The target is a DUF1963 domain-containing protein from Bacillales.

Target sequence: MEKLRAALHAFELREVAEQILQFAKKSIRATTTPTADDAIQIGQSKIGGTPDVPTDFVWPYTNNDQPLYFLCQLNLTEVQPYDSDNLLPDEGLLSFFYDAARQPWGYDPNDGDGFHIFHFTQAPDHLHRMQQPAALDEHIGSAALHFRNEWTLPSWESPYAENLEDILTEQQQDTYNDFLYEWGDEETTEQTTHRIDGHPDMIQGDMYLQCQLVTNGLYCGDATAYNHPLRKELEPHAKDWHLLLQLDSEDDLGCMWGDSGKLYFWIRKEDCKNKKFDKAWTVLQCY

Starting minibinder sequence: MRLIKKLFELLSKFKRKGYSLEEIAEEIEEFLEEEVPEDDEEMREYLKMLIKELLKYPDLDPDSLEGIYNKPYKEFRERRRERRR

The predicted pose of the binder on its target:
């Protein structure tokens, strides 16, 4: 927190820094170390390579018989020391799969077969590394993951930035947006942002309302969902959604979400608490 | 600075300031004329279509703006990627 406060002071936001800090949320920053897949231990947190799965695992496919790509796995024992709010289960392996060939953006209710999150509760010695289906091209390059805590601020479009416009002058609002762009990289010199929890680094704007509407069957690719009579009932629950994982594009690993974009895996807070990861939703945003 | 990023920052700013959809469309038209290269046919076509879509929904709450451009934006990005092959 002191580092974020000092950065706000240095960025011409000193006069409003304490008010801005009231909007901060702690996140878990994940950083990559490119590592050969066979040098990563079974059940270790990683991006890319091939997944560690139980014996009876069935590789996920879309409704059109297209296999999903394995993206990353999170060892929850490794993550737990950084999960101060206890948002995630404290053991097991979260394994993330996505239709990286077609890259559904998550605005269509029919996109739900294009991603899947598994929670394996087996100990690592009951998991094995499974090769992807032969129909897939080369997998994402492998990297070990390392975690640290980092404070995040909401982007302007977030429902968690409500009333921020009443606190900041128009000039300060522009300065705040410039600050957000620079803050994500200041601590590590790295340019990729992989996160668990916290405020998302939005590219195209709000995803909280989008997740709430689309998972209730409303089409979010045009004005249809946003004009729908049910929006009024659904919108107050947009804040039930929580960022589970933000996965950035990483050229060195051969993953690119749209044009230098990000994948955002969303889950309702109650669904995460009840380990209902099949209720997750994925959004792609890009430049 | 990428044109797409500038566009999204502009849209976010005018949505926040309570601009009508007609006012937002005028700002996008100005952006198209001032910022977008004349030979960037794909970007120019996308922005013209976005302007048309904004003007279709005169009673739409500006808070809905994200939904209007999701599908056409995805189609624009897909065409741009295919052309570069």
């Amino acid at each position: 927190m002191e580092k974020l406060r000092a950065a706000l002071h240095a960025f011409e936001l000193r006069e409003v820094a304490e008010q801005i800090l009231q909007f901060a949320k702690k996140s878990i920053r994940a950083t990559t170390t490119p590592t050969a897949d066979d040098a990563i231990q079974i059940g270790q947190s990683k991006i890319g390579g091939t997944p560690d799965v139980p014996t009876d695992f069935v590789w996920p496919y879309t409704n059109n018989d297209q296999p999903l790509y394995f993206l990353c796995q999170l060892n929850l024992t490794e993550v737990q020391p950084y999960d101060s709010d206890n948002l995630l289960p404290d053991e097991g392996l979260l394994s993330f799969f996505y239709d990286a060939a077609r890259q559904p953006w998550g605005y269509d209710p029919n996109d739900g077969d294009g991603f899947h999150i598994f929670h394996f509760t087996q100990a690592p010695d009951h998991l094995h590394r499974m090769q992807q289906p032969a129909a897939l091209d080369e997998h994402i390059g492998s990297a070990a993951l390392h975690f640290r805590n980092e404070w995040t601020l909401p982007s302007w479009e977030s429902p968690y930035a409500e009333n921020l416009e009443d606190i900041l002058t128009e000039q300060q609002q522009d300065t705040y947006n410039d600050f957000l762009y620079e803050w994500g990289d200041e601590e590590t010199t790295e340019q990729t942002t992989h996160r668990i929890d916290g405020h998302p680094d939005m590219i195209q704007g709000d995803m909280y309302l989008q997740c709430q509407l689309v998972t209730n069957g409303l089409y979010c690719g045009d004005a249809t969902a946003y004009n729908h009579p049910l929006r009024k009932e659904l919108e107050p629950h947009a804040k039930d959604w929580h960022l589970l994982l933000q996965l950035d594009s990483e050229d060195d690993l051969g993953c690119m979400w749209g044009d230098s974009g990000k994948l955002y895996f969303w889950i309702r807070k109650e669904d995460c608490k009840n380990k209902k990861f099949d209720k997750a939703w994925t959004v792609l945003q890009c430049y | 600075m990428r044109l797409i990023k500038k566009l999204f920052e502009l849209l976010s700013k005018f949505k926040r300031k309570g601009y009508s959809l007609e006012e937002i469309a005028e700002e996008i038209e100005e952006f198209l004329e001032e910022e977008v290269p004349e030979d960037d046919e794909e970007m120019r076509e996308y922005l013209k279509m976005l302007i048309k879509e904004l003007l279709k929904y005169p009673d739409l709450d500006p808070d809905s703006l994200e939904g209007i451009y999701n599908k056409p934006y995805k189609e624009f990005r897909e065409r741009r990627r295919e052309r570069r092959r």

All structures and binding effects here are computed estimates that experiments would need to confirm.

## Trial 1

Problem: The starting binder is the baseline; residues numbered above 100 belong to the target, the rest to the binder. In helix 1, Ile4 packs against Tyr287. In helix 4, Gly67 hydrogen-bonds to Asp222, backbone to backbone, while Tyr73 contacts Trp105, Gln204, Cys286 and Tyr287. Would changing isoleucine 4 to valine, glycine 67 to serine and tyrosine 73 to arginine help or hurt predicted binding?

Solution: Hurt, badly. Val4 keeps its contact, Ser67 switches to Tyr226, and Arg73 loses Gln204 and Cys286. Losing the aromatic ring may matter, though no edit is isolated.

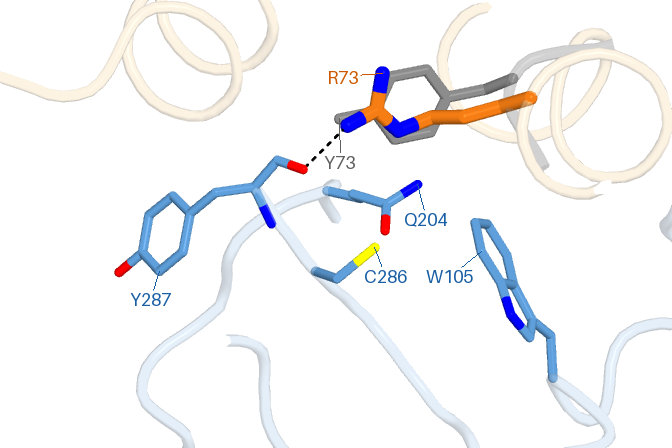
Tyrosine 73 to arginine near Trp105, Gln204, Cys286 and Tyr287, with the old side chain gray, the new orange and target residues blue. In every panel, a dashed line is a polar contact in that particular model; the text goes by what most predictions agree on, which may be fewer bonds.

## Trial 2

Problem: Glu66, in helix 4, lies near the similarly charged Glu157. Does changing glutamate 66 to serine gain or lose predicted affinity?

Solution: Neither; it is roughly conserved, and the baseline stands. Ser66 rests against Tyr226, but Lys71 loses its backbone bond to Gly221, perhaps offsetting any relief from repulsion.

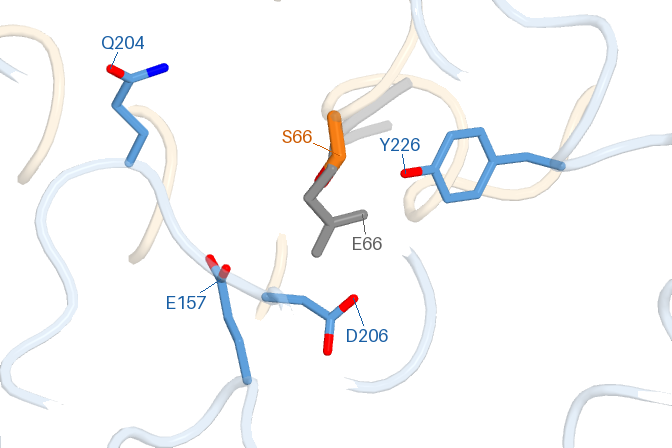
Glutamate 66 to serine, with Glu157, Gln204, Asp206 and Tyr226.

## Trial 3

Problem: Lys5 (helix 1) contacts Tyr181 and Tyr287. In helix 4, Arg77 salt-bridges to Asp259 and contacts Trp105 and Tyr287, while Arg81 grazes Gly258. Suppose we change lysine 5 to arginine, arginine 77 to glycine and arginine 81 to tyrosine. Would the binder be predicted to become poorer?

Solution: Yes, poorer. The pose shifts, Arg5 loses Tyr287, Gly77 holds nothing steadily, and Tyr81 only brushes Gln103. Glycine plausibly costs both the salt bridge and helix stability.

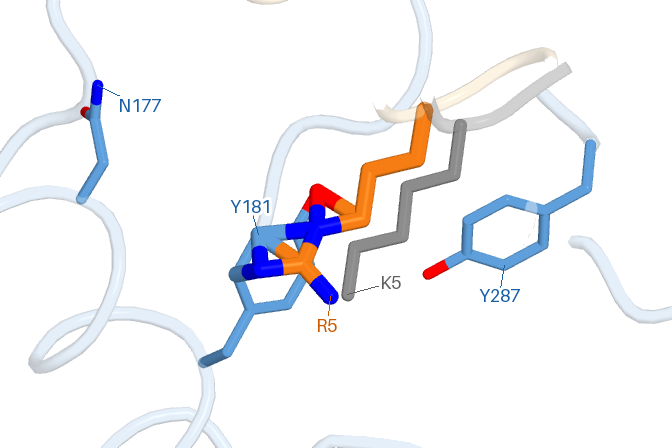
Lysine 5 to arginine, with Asn177, Tyr181 and Tyr287.

## Trial 4

Problem: Arg16 (helix 1) lies against Trp156. In helix 4, Tyr69 hydrogen-bonds to Gln204's backbone, and Lys71 contacts Tyr107 and Gly221. Which way does predicted binding move on changing arginine 16 to lysine, tyrosine 69 to tryptophan and lysine 71 to proline?

Solution: Sharply downward. Lys16 keeps Trp156 and adds Glu165, but Trp69 has no stable partner. Pro71 loses Tyr107 and the backbone bond to Gly221, probably because proline lacks an amide hydrogen.

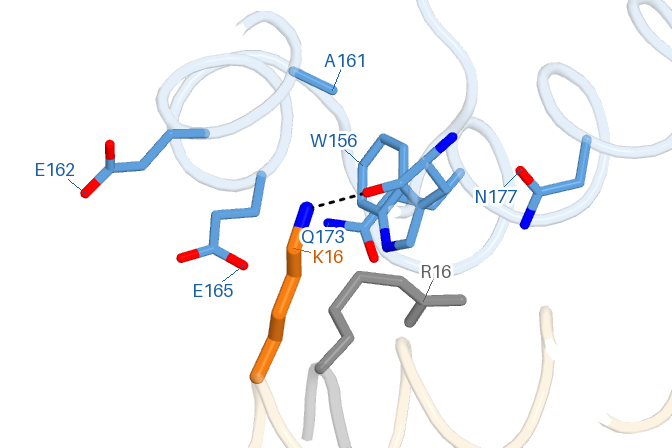
Arginine 16 to lysine, with Trp156, Glu162 and Glu165.

## Trial 5

Problem: Asp63, in helix 4, only grazes Arg231. Is the binder predicted to improve on changing aspartate 63 to alanine?

Solution: It appears so, and this becomes the baseline. Ala63 merely brushes Leu209, Tyr226 and Arg231, while helix 1 gains hydrogen bonds to Tyr181 and Asn177. Alanine favors helices, so the benefit may be indirect.

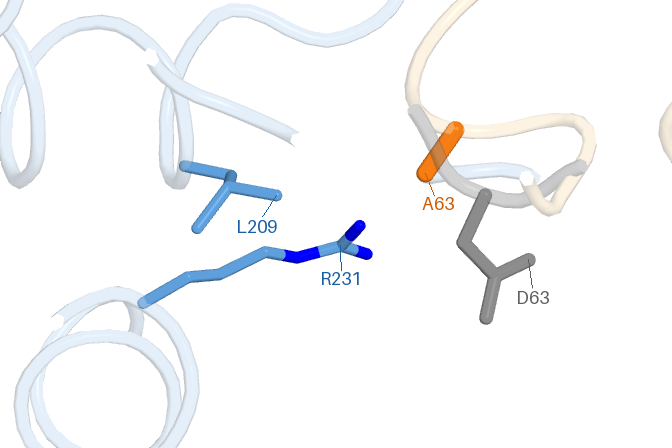
Aspartate 63 to alanine, with Leu209 and Arg231.

## Trial 6

Problem: In helix 1, Ile4 contacts Tyr287 and Lys15 salt-bridges to Glu157; Arg81 skims Gln103 and Gly258. For isoleucine 4 to aspartate, lysine 15 to isoleucine and arginine 81 to leucine, indicate the direction of any predicted change.

Solution: Downward: binding deteriorates. Asp4 still meets Tyr287 and Leu81 settles against Gly258 and Asp259. Ile15 touches Glu157 but cannot pair with its charge, a possible cause.

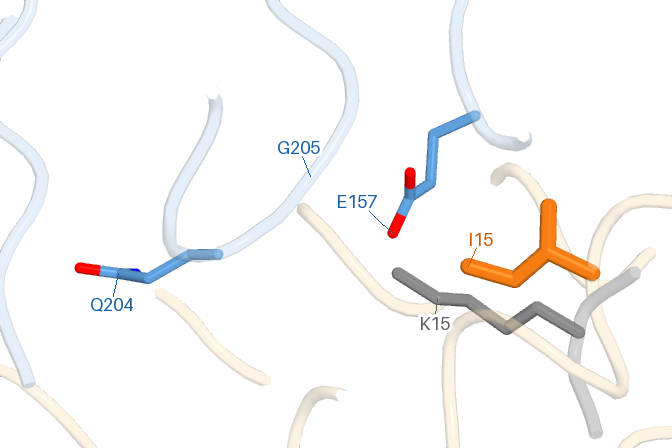
Lysine 15 to isoleucine, with Glu157, Gln204 and Gly205.

## Trial 7

Problem: Arg16 rests against Trp156. Would arginine 16 to glutamate help or hurt the modelled interaction?

Solution: Hurt, greatly. Glu16 finds no lasting contact, the pose shifts, and Lys5 loses its salt bridge to Asp185. A negative charge probably suits this acidic surface poorly.

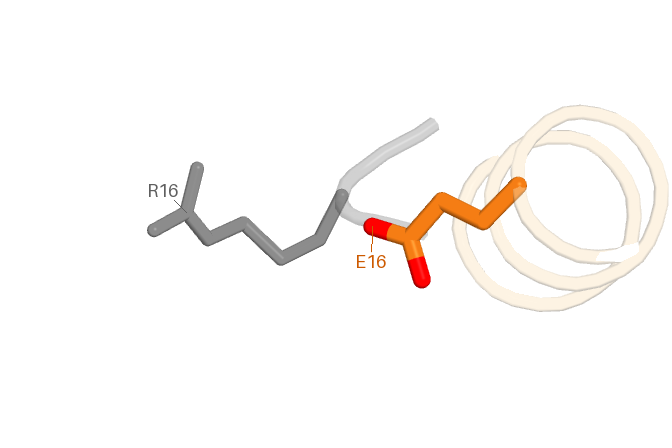
Arginine 16 to glutamate, with the old binder overlaid on the new pose and no target residue near enough to draw.

## Trial 8

Problem: Met1, at the binder's tip, contacts Tyr287; Arg16 contacts Trp156; Arg77 binds Asp259 and Tyr287. Explain whether changing methionine 1 to isoleucine, arginine 16 to tryptophan and arginine 77 to lysine gains or loses predicted affinity.

Solution: It loses much affinity. The pose shifts, Ile1 moves to Gln204, and Trp16 disengages. Lys77 preserves the salt bridge, so suspicion falls more on the lost charge at 16.

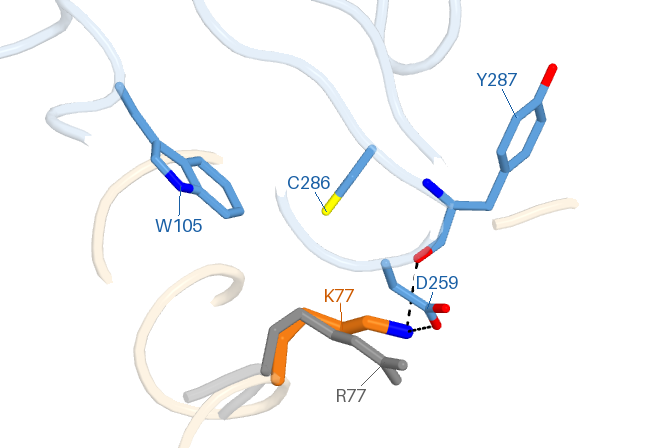
Arginine 77 to lysine, with Trp105, Asp259, Cys286 and Tyr287.

## Trial 9

Problem: Phe8 (helix 1) packs against Tyr181 and Gln204, and Lys74 (helix 4) against Trp105 and Tyr107. With phenylalanine 8 to leucine and lysine 74 to tyrosine, would the modelled binder be poorer?

Solution: Yes, poorer. Leu8 trades its partners for Tyr287, and Tyr74 keeps only Trp105. Leucine may be too small, or lysine may fit better along the two rings.

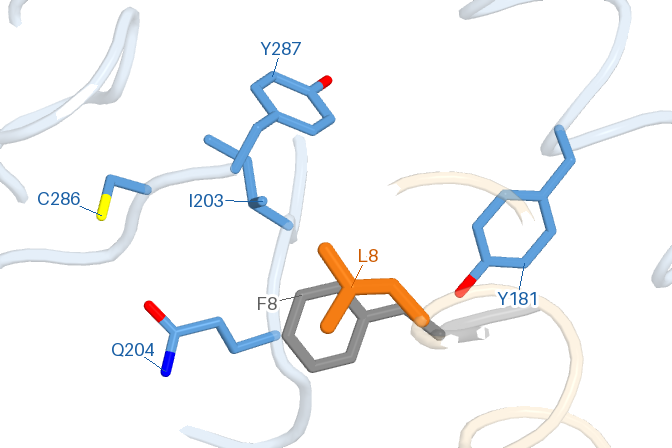
Phenylalanine 8 to leucine, with Tyr181, Gln204 and Tyr287.

## Trial 10

Problem: Glu66 touches Gly205 near Glu157, while Tyr73 contacts Trp105, Gln204 and Tyr287. Which direction does computed binding take with glutamate 66 to lysine and tyrosine 73 to lysine?

Solution: Steeply downward. The complex cannot be modelled reliably, so contacts offer no explanation. As in trial 1, Tyr73's ring is gone, hinting that it matters.

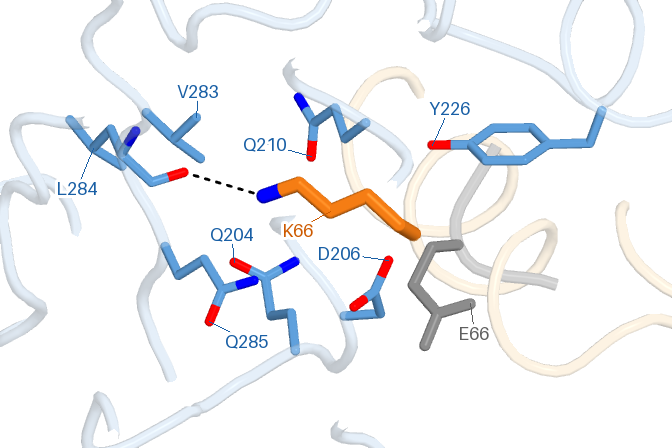
Glutamate 66 to lysine, with Gln204, Asp206, Gln210 and Tyr226.

## Trial 11

Problem: Glu66 sits by Gly205 and Glu157, Lys71 by Tyr107 and Gly221, and Arg77 by Asp259 and Tyr287. Is predicted binding improved by glutamate 66 to glutamine, lysine 71 to histidine and arginine 77 to lysine?

Solution: It appears so; all three enter the baseline. Gln66 sheds the charge and hydrogen-bonds to Asp206's backbone, His71 adds a hydrogen bond to Tyr107, and Lys77 retains the salt bridge. The new bonds may explain the gain, but credit cannot be divided.

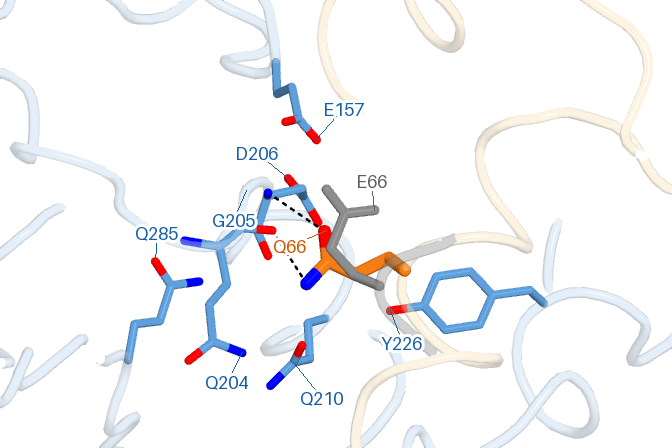
Glutamate 66 to glutamine, with Glu157, Gly205 and Asp206.

## Trial 12

Problem: Arg44 (helix 3) and Pro62 (helix 4) have no regular target partners. For arginine 44 to glutamine and proline 62 to lysine, indicate any predicted change in binding.

Solution: Downward: it weakens. Neither replacement engages the target, so contacts do not explain this; the binder's own fold might be affected.

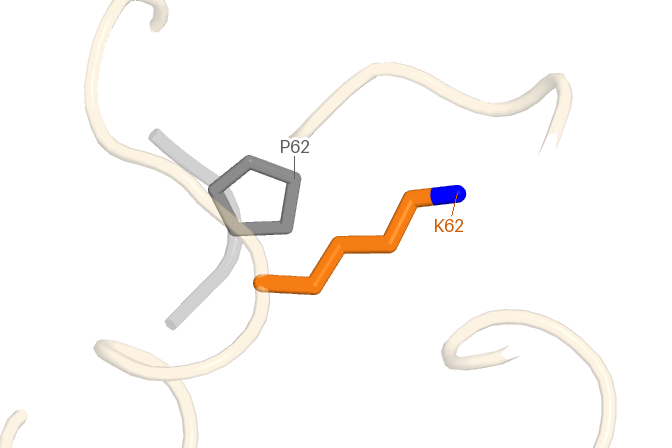
Proline 62 to lysine, with no target residue near enough to draw.

## Trial 13

Problem: Gln66 contacts Gly205 and hydrogen-bonds to Asp206's backbone. Would glutamine 66 to asparagine help or hurt predicted binding?

Solution: Neither, really, so Gln66 stays. The shorter Asn66 only skims its neighbors, while Phe8 gains Ile203. The bond to Asp206 seems dispensable.

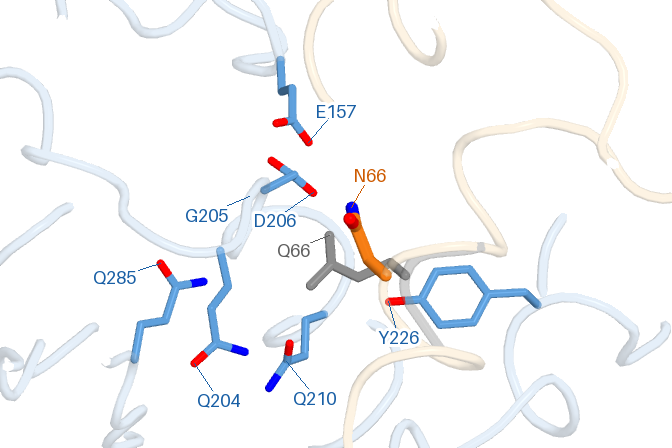
Glutamine 66 to asparagine, with Glu157, Gly205 and Asp206.

## Trial 14

Problem: Leu55 (helix 3) has no steady target contact, Lys74 lies against Trp105 and Tyr107, and Lys77 binds Asp259 and Tyr287. Does changing leucine 55 to tyrosine, lysine 74 to leucine and lysine 77 to histidine gain or lose computed affinity?

Solution: It loses affinity. Tyr55 stays unengaged and Leu74 keeps both rings, but His71 loses Tyr107. His77 leaves Asp259 for Trp105 and Cys286. Although Arg80 takes over the salt bridge, losing both lysines may be costly.

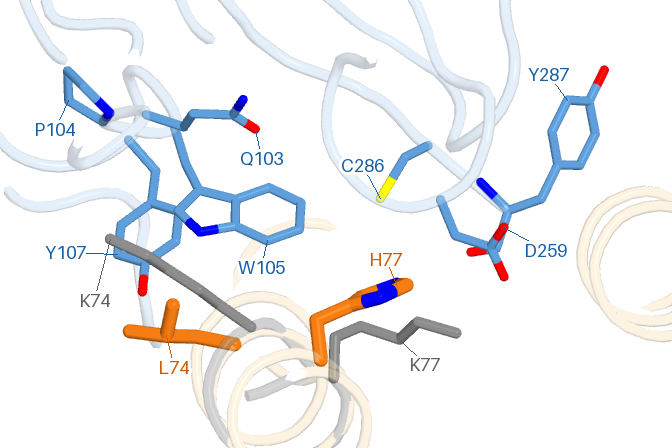
Lysine 77 to histidine and lysine 74 to leucine, with Trp105, Tyr107, Asp259 and Cys286.

## Trial 15

Problem: Leu60, in a loop, touches Asn227. Asn70 (helix 4) hydrogen-bonds to Gln210 and Cys220's backbone, and Lys74 contacts Trp105 and Tyr107. Suppose we change leucine 60 to valine, asparagine 70 to leucine and lysine 74 to serine. Would predicted binding be poorer?

Solution: Yes, far poorer, with a different pose. Val60 adds Tyr226, Leu70 meets Gln204 instead, and Ser74 loses hold. Leucine cannot replace asparagine's hydrogen bonds, and serine is probably too short.

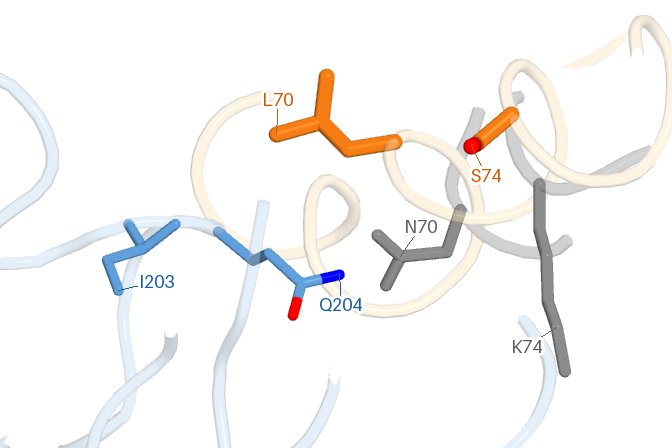
Asparagine 70 to leucine and lysine 74 to serine near Ile203 and Gln204, with the old binder overlaid on the new pose.

## Trial 16

Problem: In helix 4, Ser64 touches Tyr226, and Tyr69 packs against Gln204 and bonds to its backbone. Which way does predicted binding move with serine 64 to alanine and tyrosine 69 to glutamine?

Solution: Upward, and both edits are kept. Ala64 retains Tyr226, while Gln69 hydrogen-bonds to Gln204's side chain. Alanine's helix preference or the amide pairing could be responsible.

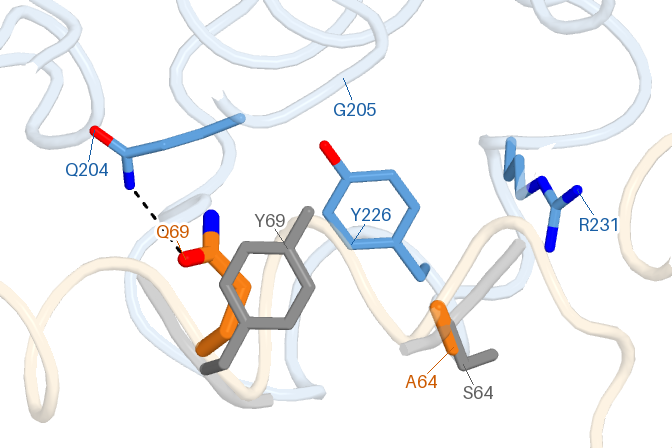
Tyrosine 69 to glutamine and serine 64 to alanine, with Gln204, Gly205, Tyr226 and Arg231.

## What the predictions favor

The best design carries the edits from trials 5, 11 and 16 and is predicted to bind far better than the start.

Final sequence: MRLIKKLFELLSKFKRKGYSLEEIAEEIEEFLEEEVPEDDEEMREYLKMLIKELLKYPDLDPAALQGIQNHPYKEFKERRRERRR

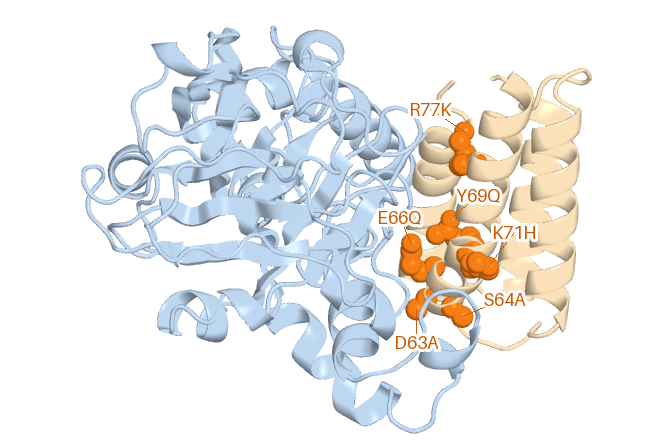
The final complex, with the target pale blue, the binder pale orange and changed side chains as orange spheres.

The predictions favor an interface carried by binder helices 1 and 4, although most evidence comes from combined edits. Helix 1 suits an aromatic Phe8 against Gln204 and positive charges facing the target's acids: Lys5 with Asp185, Lys15 with Glu157, and Arg16 beside Trp156 and Glu165.

Helix 4 suits alanines at 63 and 64, neutral polar residues at 66 and 69, and Gly67, Asn70 and His71 bonding to the target's loop from Cys220 to Asp222. Tyr73 and Lys74 pack against Trp105, and a positive residue at 77 pairs with Asp259.

The models discourage glutamate at 16 most directly. More tentatively, avoid tryptophan at 16 or 69, proline at 71, replacing Phe8, Asn70 or Tyr73, and removing the positive charge at 15, 74 or 77.